# Editing a minibinder against a Sulfuricurvum lytic transglycosylase

The binder covered a surface of helices and adjoining loops, drawn from near both ends of the target chain and mixing nonpolar side chains with charged ones. The target was a lytic transglycosylase domain-containing protein from Sulfuricurvum sp. IAE1, possibly one domain of it. All structures and binding effects described here were computed, not measured.

Target sequence: MTPLVLQANPFVEAGERYGIDPWLLYSISKVESGGNPMAINKNRNGTTDIGIMQINTVHLPTLAKFGITQQNLWHPETNINVGAWVLAGCVNKHGYTYKALDCYNGDRTGRYSRKVMDMFKKETRRYAQN

Starting binder, 83 residues: MSFARLKRRIGQMLLFAMSFISDDDDDDDDDDDDDDDELKEILEFLEEYVKAQVKLNGYDDDVEEEAMEYLRRVFGMYVRRRR

Predicted structure:
Amino acid sequence: MTPLVLQANPFVEAGERYGIDPWLLYSISKVESGGNPMAINKNRNGTTDIGIMQINTVHLPTLAKFGITQQNLWHPETNINVGAWVLAGCVNKHGYTYKALDCYNGDRTGRYSRKVMDMFKKETRRYAQN
Amino acid sequence: MSFARLKRRIGQMLLFAMSFISDDDDDDDDDDDDDDDELKEILEFLEEYVKAQVKLNGYDDDVEEEAMEYLRRVFGMYVRRRR
Repeated sequence: MTPLVLQANPFVEAGERYGIDPWLLYSISKVESGGNPMAINKNRNGTTDIGIMQINTVHLPTLAKFGITQQNLWHPETNINVGAWVLAGCVNKHGYTYKALDCYNGDRTGRYSRKVMDMFKKETRRYAQN
Repeated sequence: MSFARLKRRIGQMLLFAMSFISDDDDDDDDDDDDDDDELKEILEFLEEYVKAQVKLNGYDDDVEEEAMEYLRRVFGMYVRRRR
């Protein structure tokens, strides 16, 4: 039992798969859910955001084509991979920029991307100082 | 992760962080201090990012210093090209 040296990190796996910095994915998870894999939020349009990356149920028809069910989204590894897949689509559309972050959330004001960047700075500083 | 991969990640993150500046509109006056403050803040963040990456990958202080030198060189080149 050597808990701190065993590194099965789903953010690293997903980031490498989709060309997204894993630290950025981690920061999104903190903004979206505080890192809570059991987070759930209902939206005004009747959709639901599920899990650590707050995956919107609008994606379920597409995810079903890949064999991913709504129940699977409660598993953090799957949820993070789906989140990375959603962000990668936004990156393909907008470039690897703040606009891709706003695309992930559906915000066009720049507030979401600034919030994610602030979390990124905060978590990076905490880690670098320790 | 190899040092070459670390350098690529630093370069990507530099461009990503810089994207937050380039979308400021020209609706303010000739206030040059705002741009300098944002560039300084971005560099500080990128320096902390390098420290975090070095620590994550178990690199030593020599690698950190080399990565920091790389960051400052690329950052300086990018700032000059924007002009």

Each step edited the best design so far and was compared with it.

## 1. F16D

Binder F16, in helix 1, lay against target L24, Y96, T97, L101 and M117. Were the binder to take on F16D, the predicted result would be a large loss of binding. No reliable pose emerged, and the edit was dropped. Aspartate probably could not fill this largely nonpolar site, where its charge would be costly to bury.

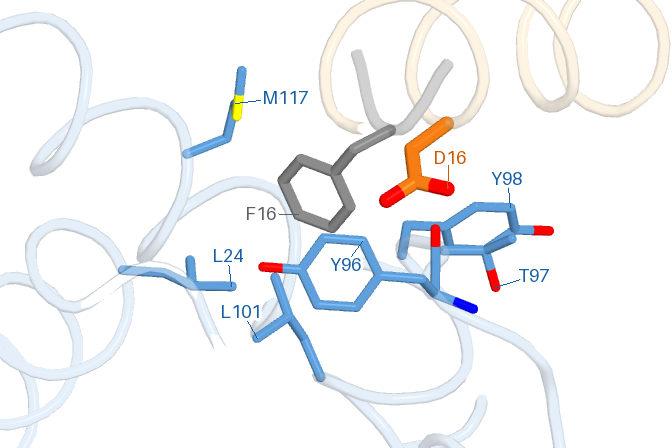
F16D laid onto the earlier design's pose near target L24, Y96, L101 and M117, with the old side chain gray, the new one orange and target residues blue. These views use one predicted model apiece and draw its polar contacts as dashes; a bond that most other predictions lack is treated as absent in the text.

## 2. A17P

Binder A17, also in helix 1, only grazed target M117. The computed effect of A17P was strongly unfavorable, and it was discarded. The variant could not be placed with confidence. Proline lacks the amide hydrogen a helix needs, so it likely distorted the stretch carrying binder F16 and F20.

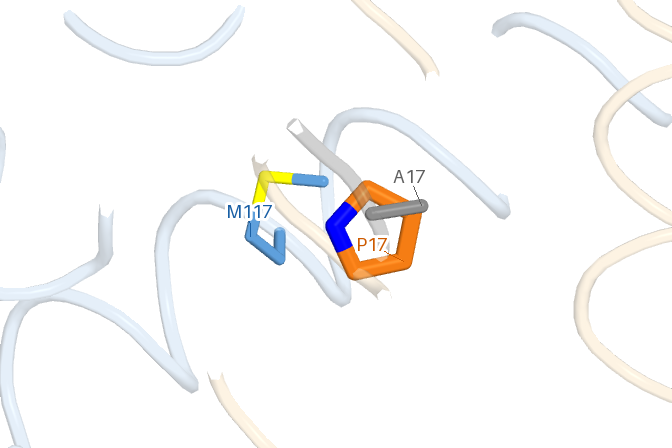
A17P beside target M117.

## 3. A52I

Binder A52, in helix 2, rested on target Y127. A52I was predicted to reduce affinity and was not kept. Isoleucine reached target T124 and A128 as well, but binder K55 lost its hydrogen bond to the backbone of target Y127. The branched side chain may have been too bulky for this close approach.

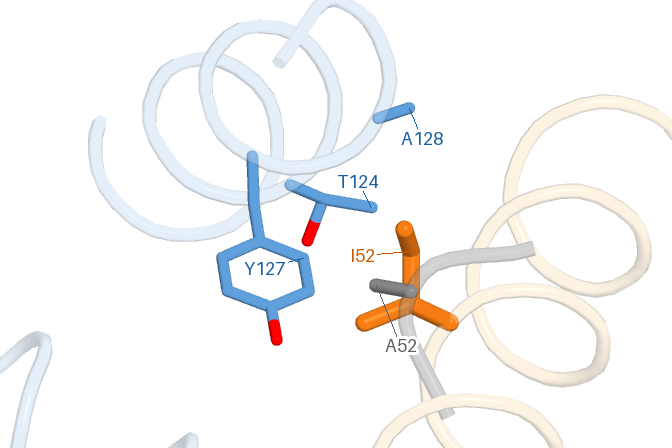
A52I with target T124, Y127 and A128.

## 4. Y49K

Binder Y49, in helix 2, hydrogen-bonded to target D21 and leaned on both it and F120. With Y49K, predicted binding was essentially unchanged, so tyrosine stayed. Lysine formed a salt bridge with target D21 and lay along W23, F120 and T124. Its charged tip and nonpolar stem apparently stood in for the hydroxyl and ring.

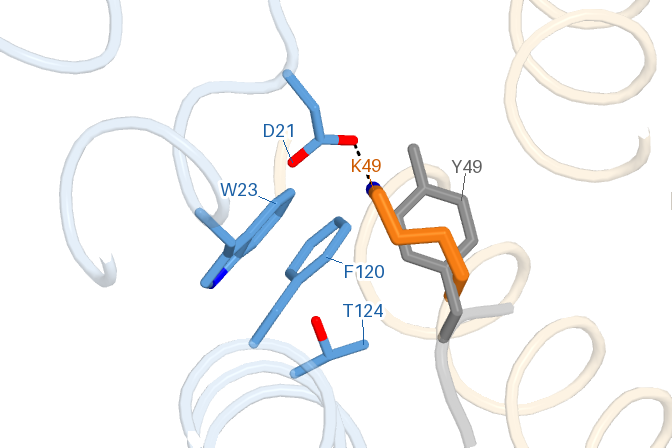
Y49K among target D21, W23, F120 and T124.

## 5. R9Q+F16H

In binder helix 1, R9 brushed target D21 and P22, while F16 occupied the site lined by target L24, L101 and M117. The modelled effect of R9Q+F16H was highly unfavorable, and neither edit was retained. There was no trustworthy pose. A polar histidine in a nonpolar site was a plausible cause, echoing F16D, but R9Q could have contributed.

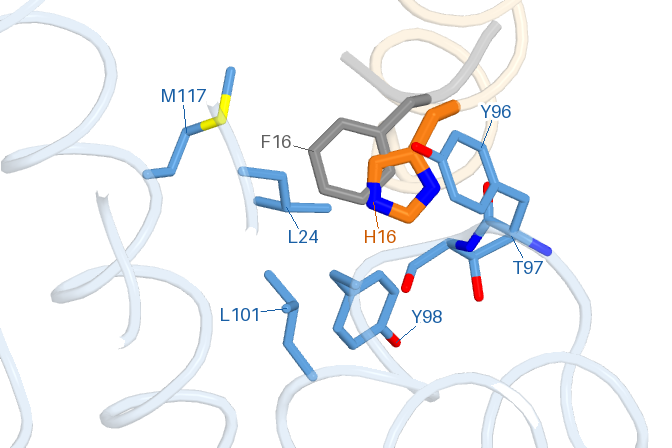
F16H laid onto the earlier design's pose near target L24, Y96, L101 and M117.

## 6. L15K+Q53L

Neither binder L15, in helix 1, nor Q53, in helix 2, had a lasting contact with the target. L15K+Q53L was predicted to enhance affinity, and the variant became the best design so far. The new residues made no stable contacts either. Elsewhere, binder R9 gained a salt bridge with target D21, and binder F45 left target T124. The benefit may have been indirect, and could not be assigned to either edit.

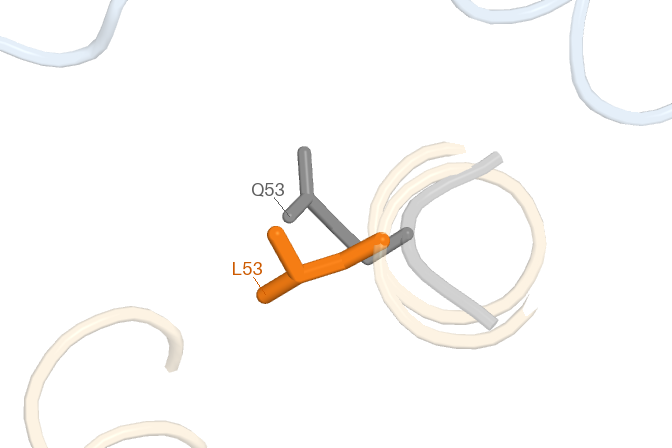
Q53L, with no target residue close enough to be drawn.

## 7. M1V

Binder M1, in the loop opening the chain, made no consistent target contact. M1V brought a predicted loss of binding and was set aside. Valine also stayed clear of the target. Binder R9 lost its salt bridge with target D21, and binder A52 parted from target A128, but the contacts did not show why.

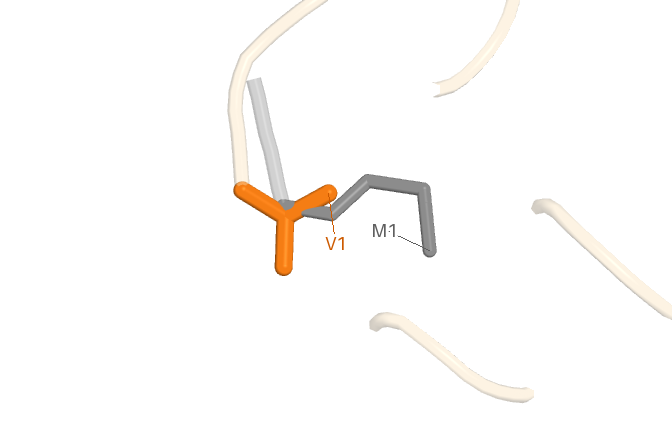
M1V, with no target residue near enough to appear.

## 8. F20L

Binder F20, in helix 1, spanned target Y98, S113, R114 and M117. The computed effect of F20L was sharply unfavorable, so phenylalanine remained. Leucine reached only target Y98, and among other losses, binder S19 gave up its hydrogen bond to that residue's backbone. The site seemed to need a broad, flat ring, with nonpolar character alone falling short.

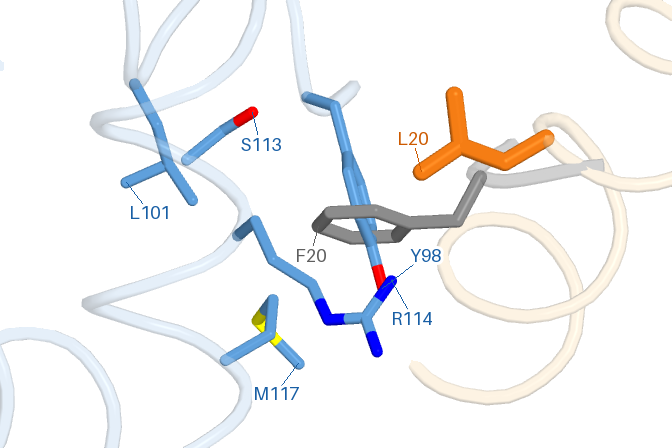
F20L with target Y98, S113, R114 and M117.

## 9. A52F

Binder A52 now sat against target W23, Y127 and A128. A52F was predicted to weaken affinity greatly and was not carried forward. The ring touched target W23, T124 and Y127, and binder E48 gained a salt bridge with target R125. As with isoleucine, added bulk probably kept helix 2 from seating well despite the new contacts.

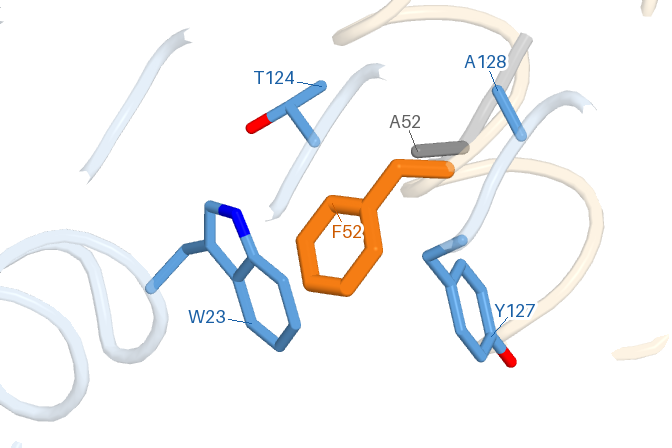
A52F among target W23, T124, Y127 and A128.

## 10. F16M

Binder F16 contacted target L24, Y96, T97, L101, M117 and F120. With F16M, predicted binding improved, giving a new best design so far. Methionine kept the packing with target Y96, T97, L101 and M117 and added a backbone-to-backbone hydrogen bond with Y96, although the salt bridge from binder R9 disappeared. Nonpolar, unlike aspartate or histidine, and more flexible than phenylalanine, it may have let the backbones draw closer.

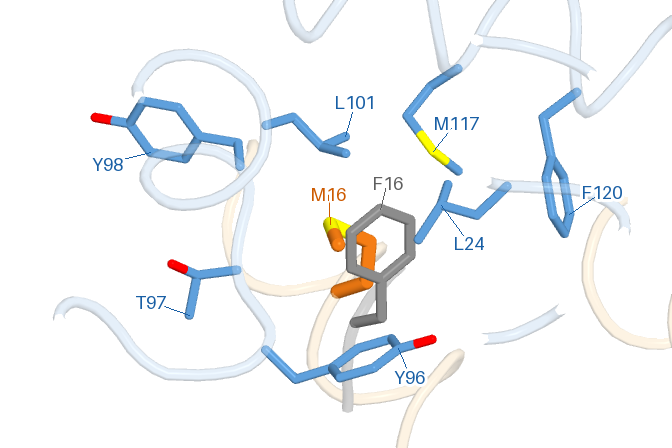
F16M with target L24, Y96, T97, L101, M117 and F120.

## 11. M13Y+F45E

Binder M13, in helix 1, touched target D21 and F120, and binder F45, in helix 2, covered target M117, F120 and K121. The modelled effect of M13Y+F45E was neutral, and the pair was not adopted. Tyrosine lay on target M117 and F120, while glutamate formed a salt bridge with target K121. One ring may have replaced the other, or a gain and a loss may have cancelled.

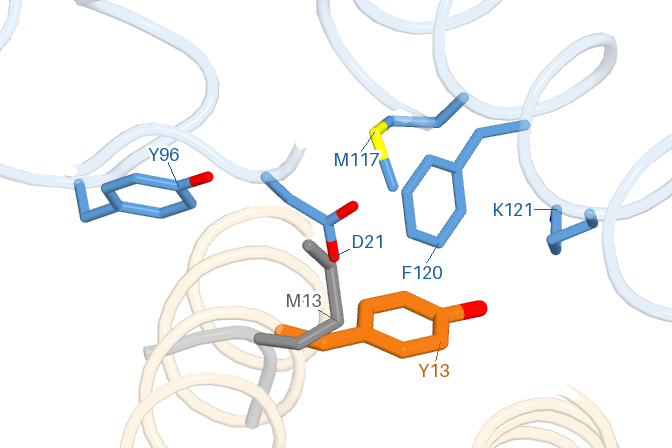
M13Y near target D21, M117 and F120.

## 12. Q12N

Binder Q12, in helix 1, leaned on target Y96. Q12N was predicted to be affinity-neutral, and glutamine stayed. Asparagine kept the same contact, suggesting that the shorter amide had enough reach.

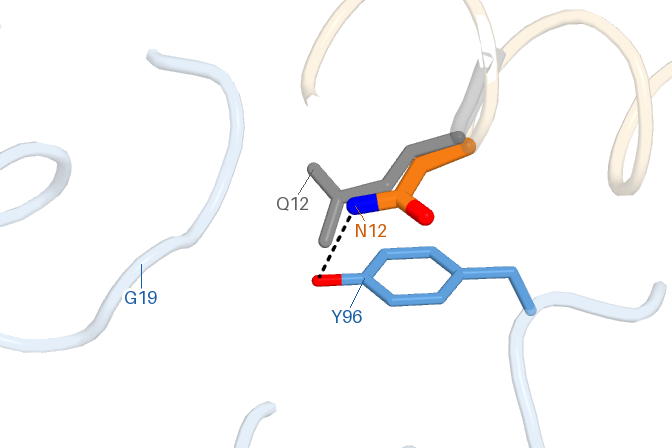
Q12N beside target G19 and Y96.

## 13. A52P

Binder A52 now met target W23, T124 and A128. A52P made no real difference to predicted binding and was left out. Proline kept those partners and added a hydrogen bond from its backbone to target W23, while binder K55 and L56 lost interactions with target Y127. Its compactness may explain why it was tolerated where isoleucine and phenylalanine were not, even within a helix.

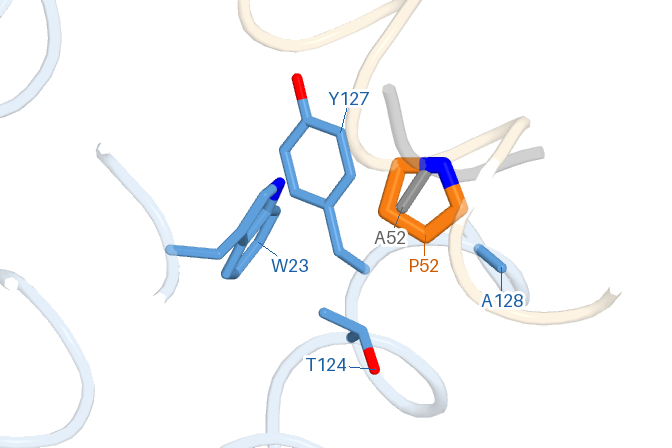
A52P with target W23, T124, Y127 and A128.

## 14. D23S+L56I

Binder D23, in the loop after helix 1, touched and hydrogen-bonded to target Y98. Binder L56, in helix 2, lay on target V12, W23 and Y127. The computed effect of D23S+L56I was neutral, and neither edit was taken up. Serine had no stable contact, while isoleucine kept target W23 and Y127 and traded V12 for L6. The loop's hydrogen bond appeared dispensable, unless the second edit compensated.

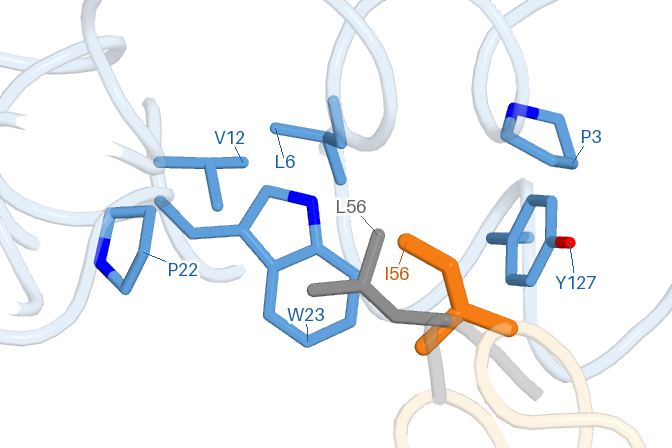
L56I with target L6, V12, W23 and Y127.

## 15. L56R

Binder L56 sat against target V12, W23 and Y127. L56R was predicted to leave affinity about level and was not kept. Arginine lay along target W23 and hydrogen-bonded to Y127. This edge of the interface probably had room for a long side chain to pack while keeping its charge in water.

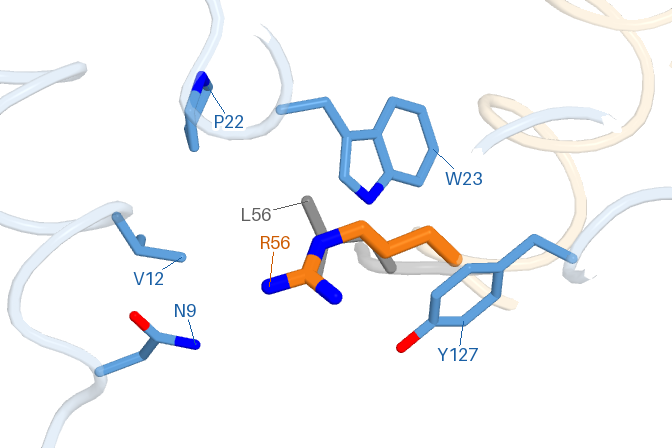
L56R near target V12, W23 and Y127.

## 16. L56I

Binder L56, still touching target V12, W23 and Y127, was next changed to isoleucine on its own. Predicted binding was much the same, and leucine remained. Isoleucine held on to target W23 and Y127 but not V12. This suggested that D23S had also been roughly neutral in step 14.

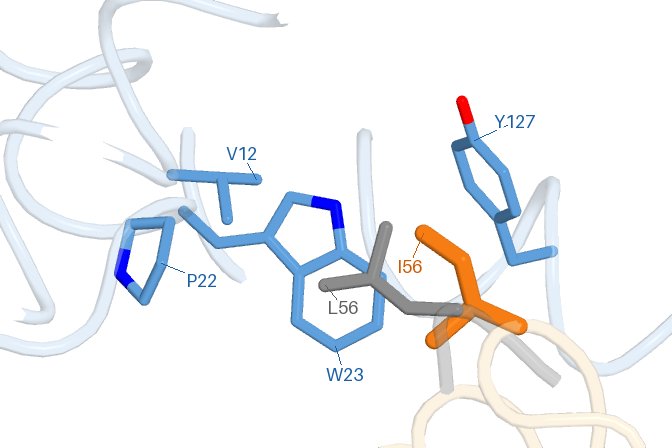
L56I with target V12, P22, W23 and Y127.

## 17. F45D

Binder F45 lay across target M117, F120 and K121. The modelled effect of F45D was favorable, and the edit was kept. Aspartate left target M117 and F120 but formed salt bridges with K121 and R125, and binder Q12 gained a hydrogen bond to target Y96. Pairing with both basic residues likely outweighed the lost ring. Glutamate in step 11 had bridged only to target K121, though M13Y clouded that comparison.

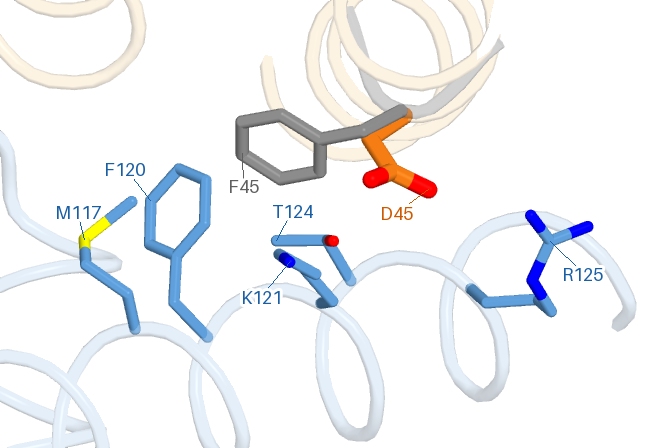
F45D with target M117, F120, K121 and R125.

## The final design

The best design overall carried L15K+F16M+F45D+Q53L. It was predicted to bind far better than the start, with a confidently modelled interface in which binder L53 now touched target P22 and W23.

Final binder: MSFARLKRRIGQMLKMAMSFISDDDDDDDDDDDDDDDELKEILEDLEEYVKALVKLNGYDDDVEEEAMEYLRRVFGMYVRRRR

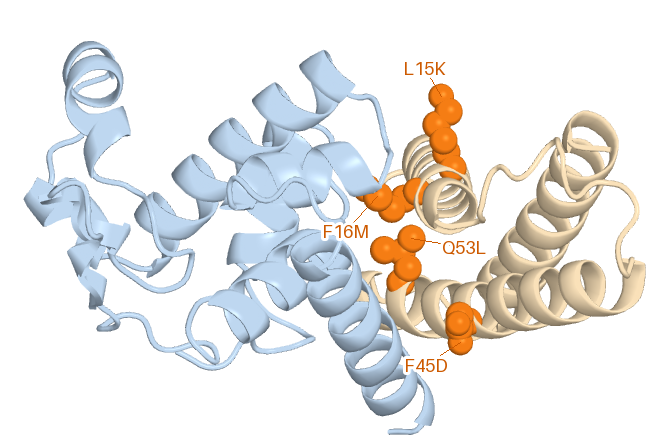
The final complex, with the target pale blue, the binder pale orange and side chains that differ from the start as orange spheres.

## What this target wants from a binder

On binder helix 1, the predictions favored a nonpolar residue at position 16, ideally methionine, against target Y96, T97, L101 and M117. They also favored phenylalanine at 20, spanning target Y98 to M117. Binder S19 supported these by hydrogen-bonding to the backbone of target Y98.

On helix 2, they favored aspartate at 45, facing target K121 and R125, and a compact residue at 52. Position 49 accepted tyrosine or lysine, each combining packing with a polar link to target D21. Position 56 accepted leucine, isoleucine or arginine against target W23 and Y127. Lysine at 15 and leucine at 53 were supported only as a pair.

The predictions argued against aspartate and probably histidine at binder position 16, proline at 17, leucine at 20, bulk at 52 and, for unclear reasons, valine at 1.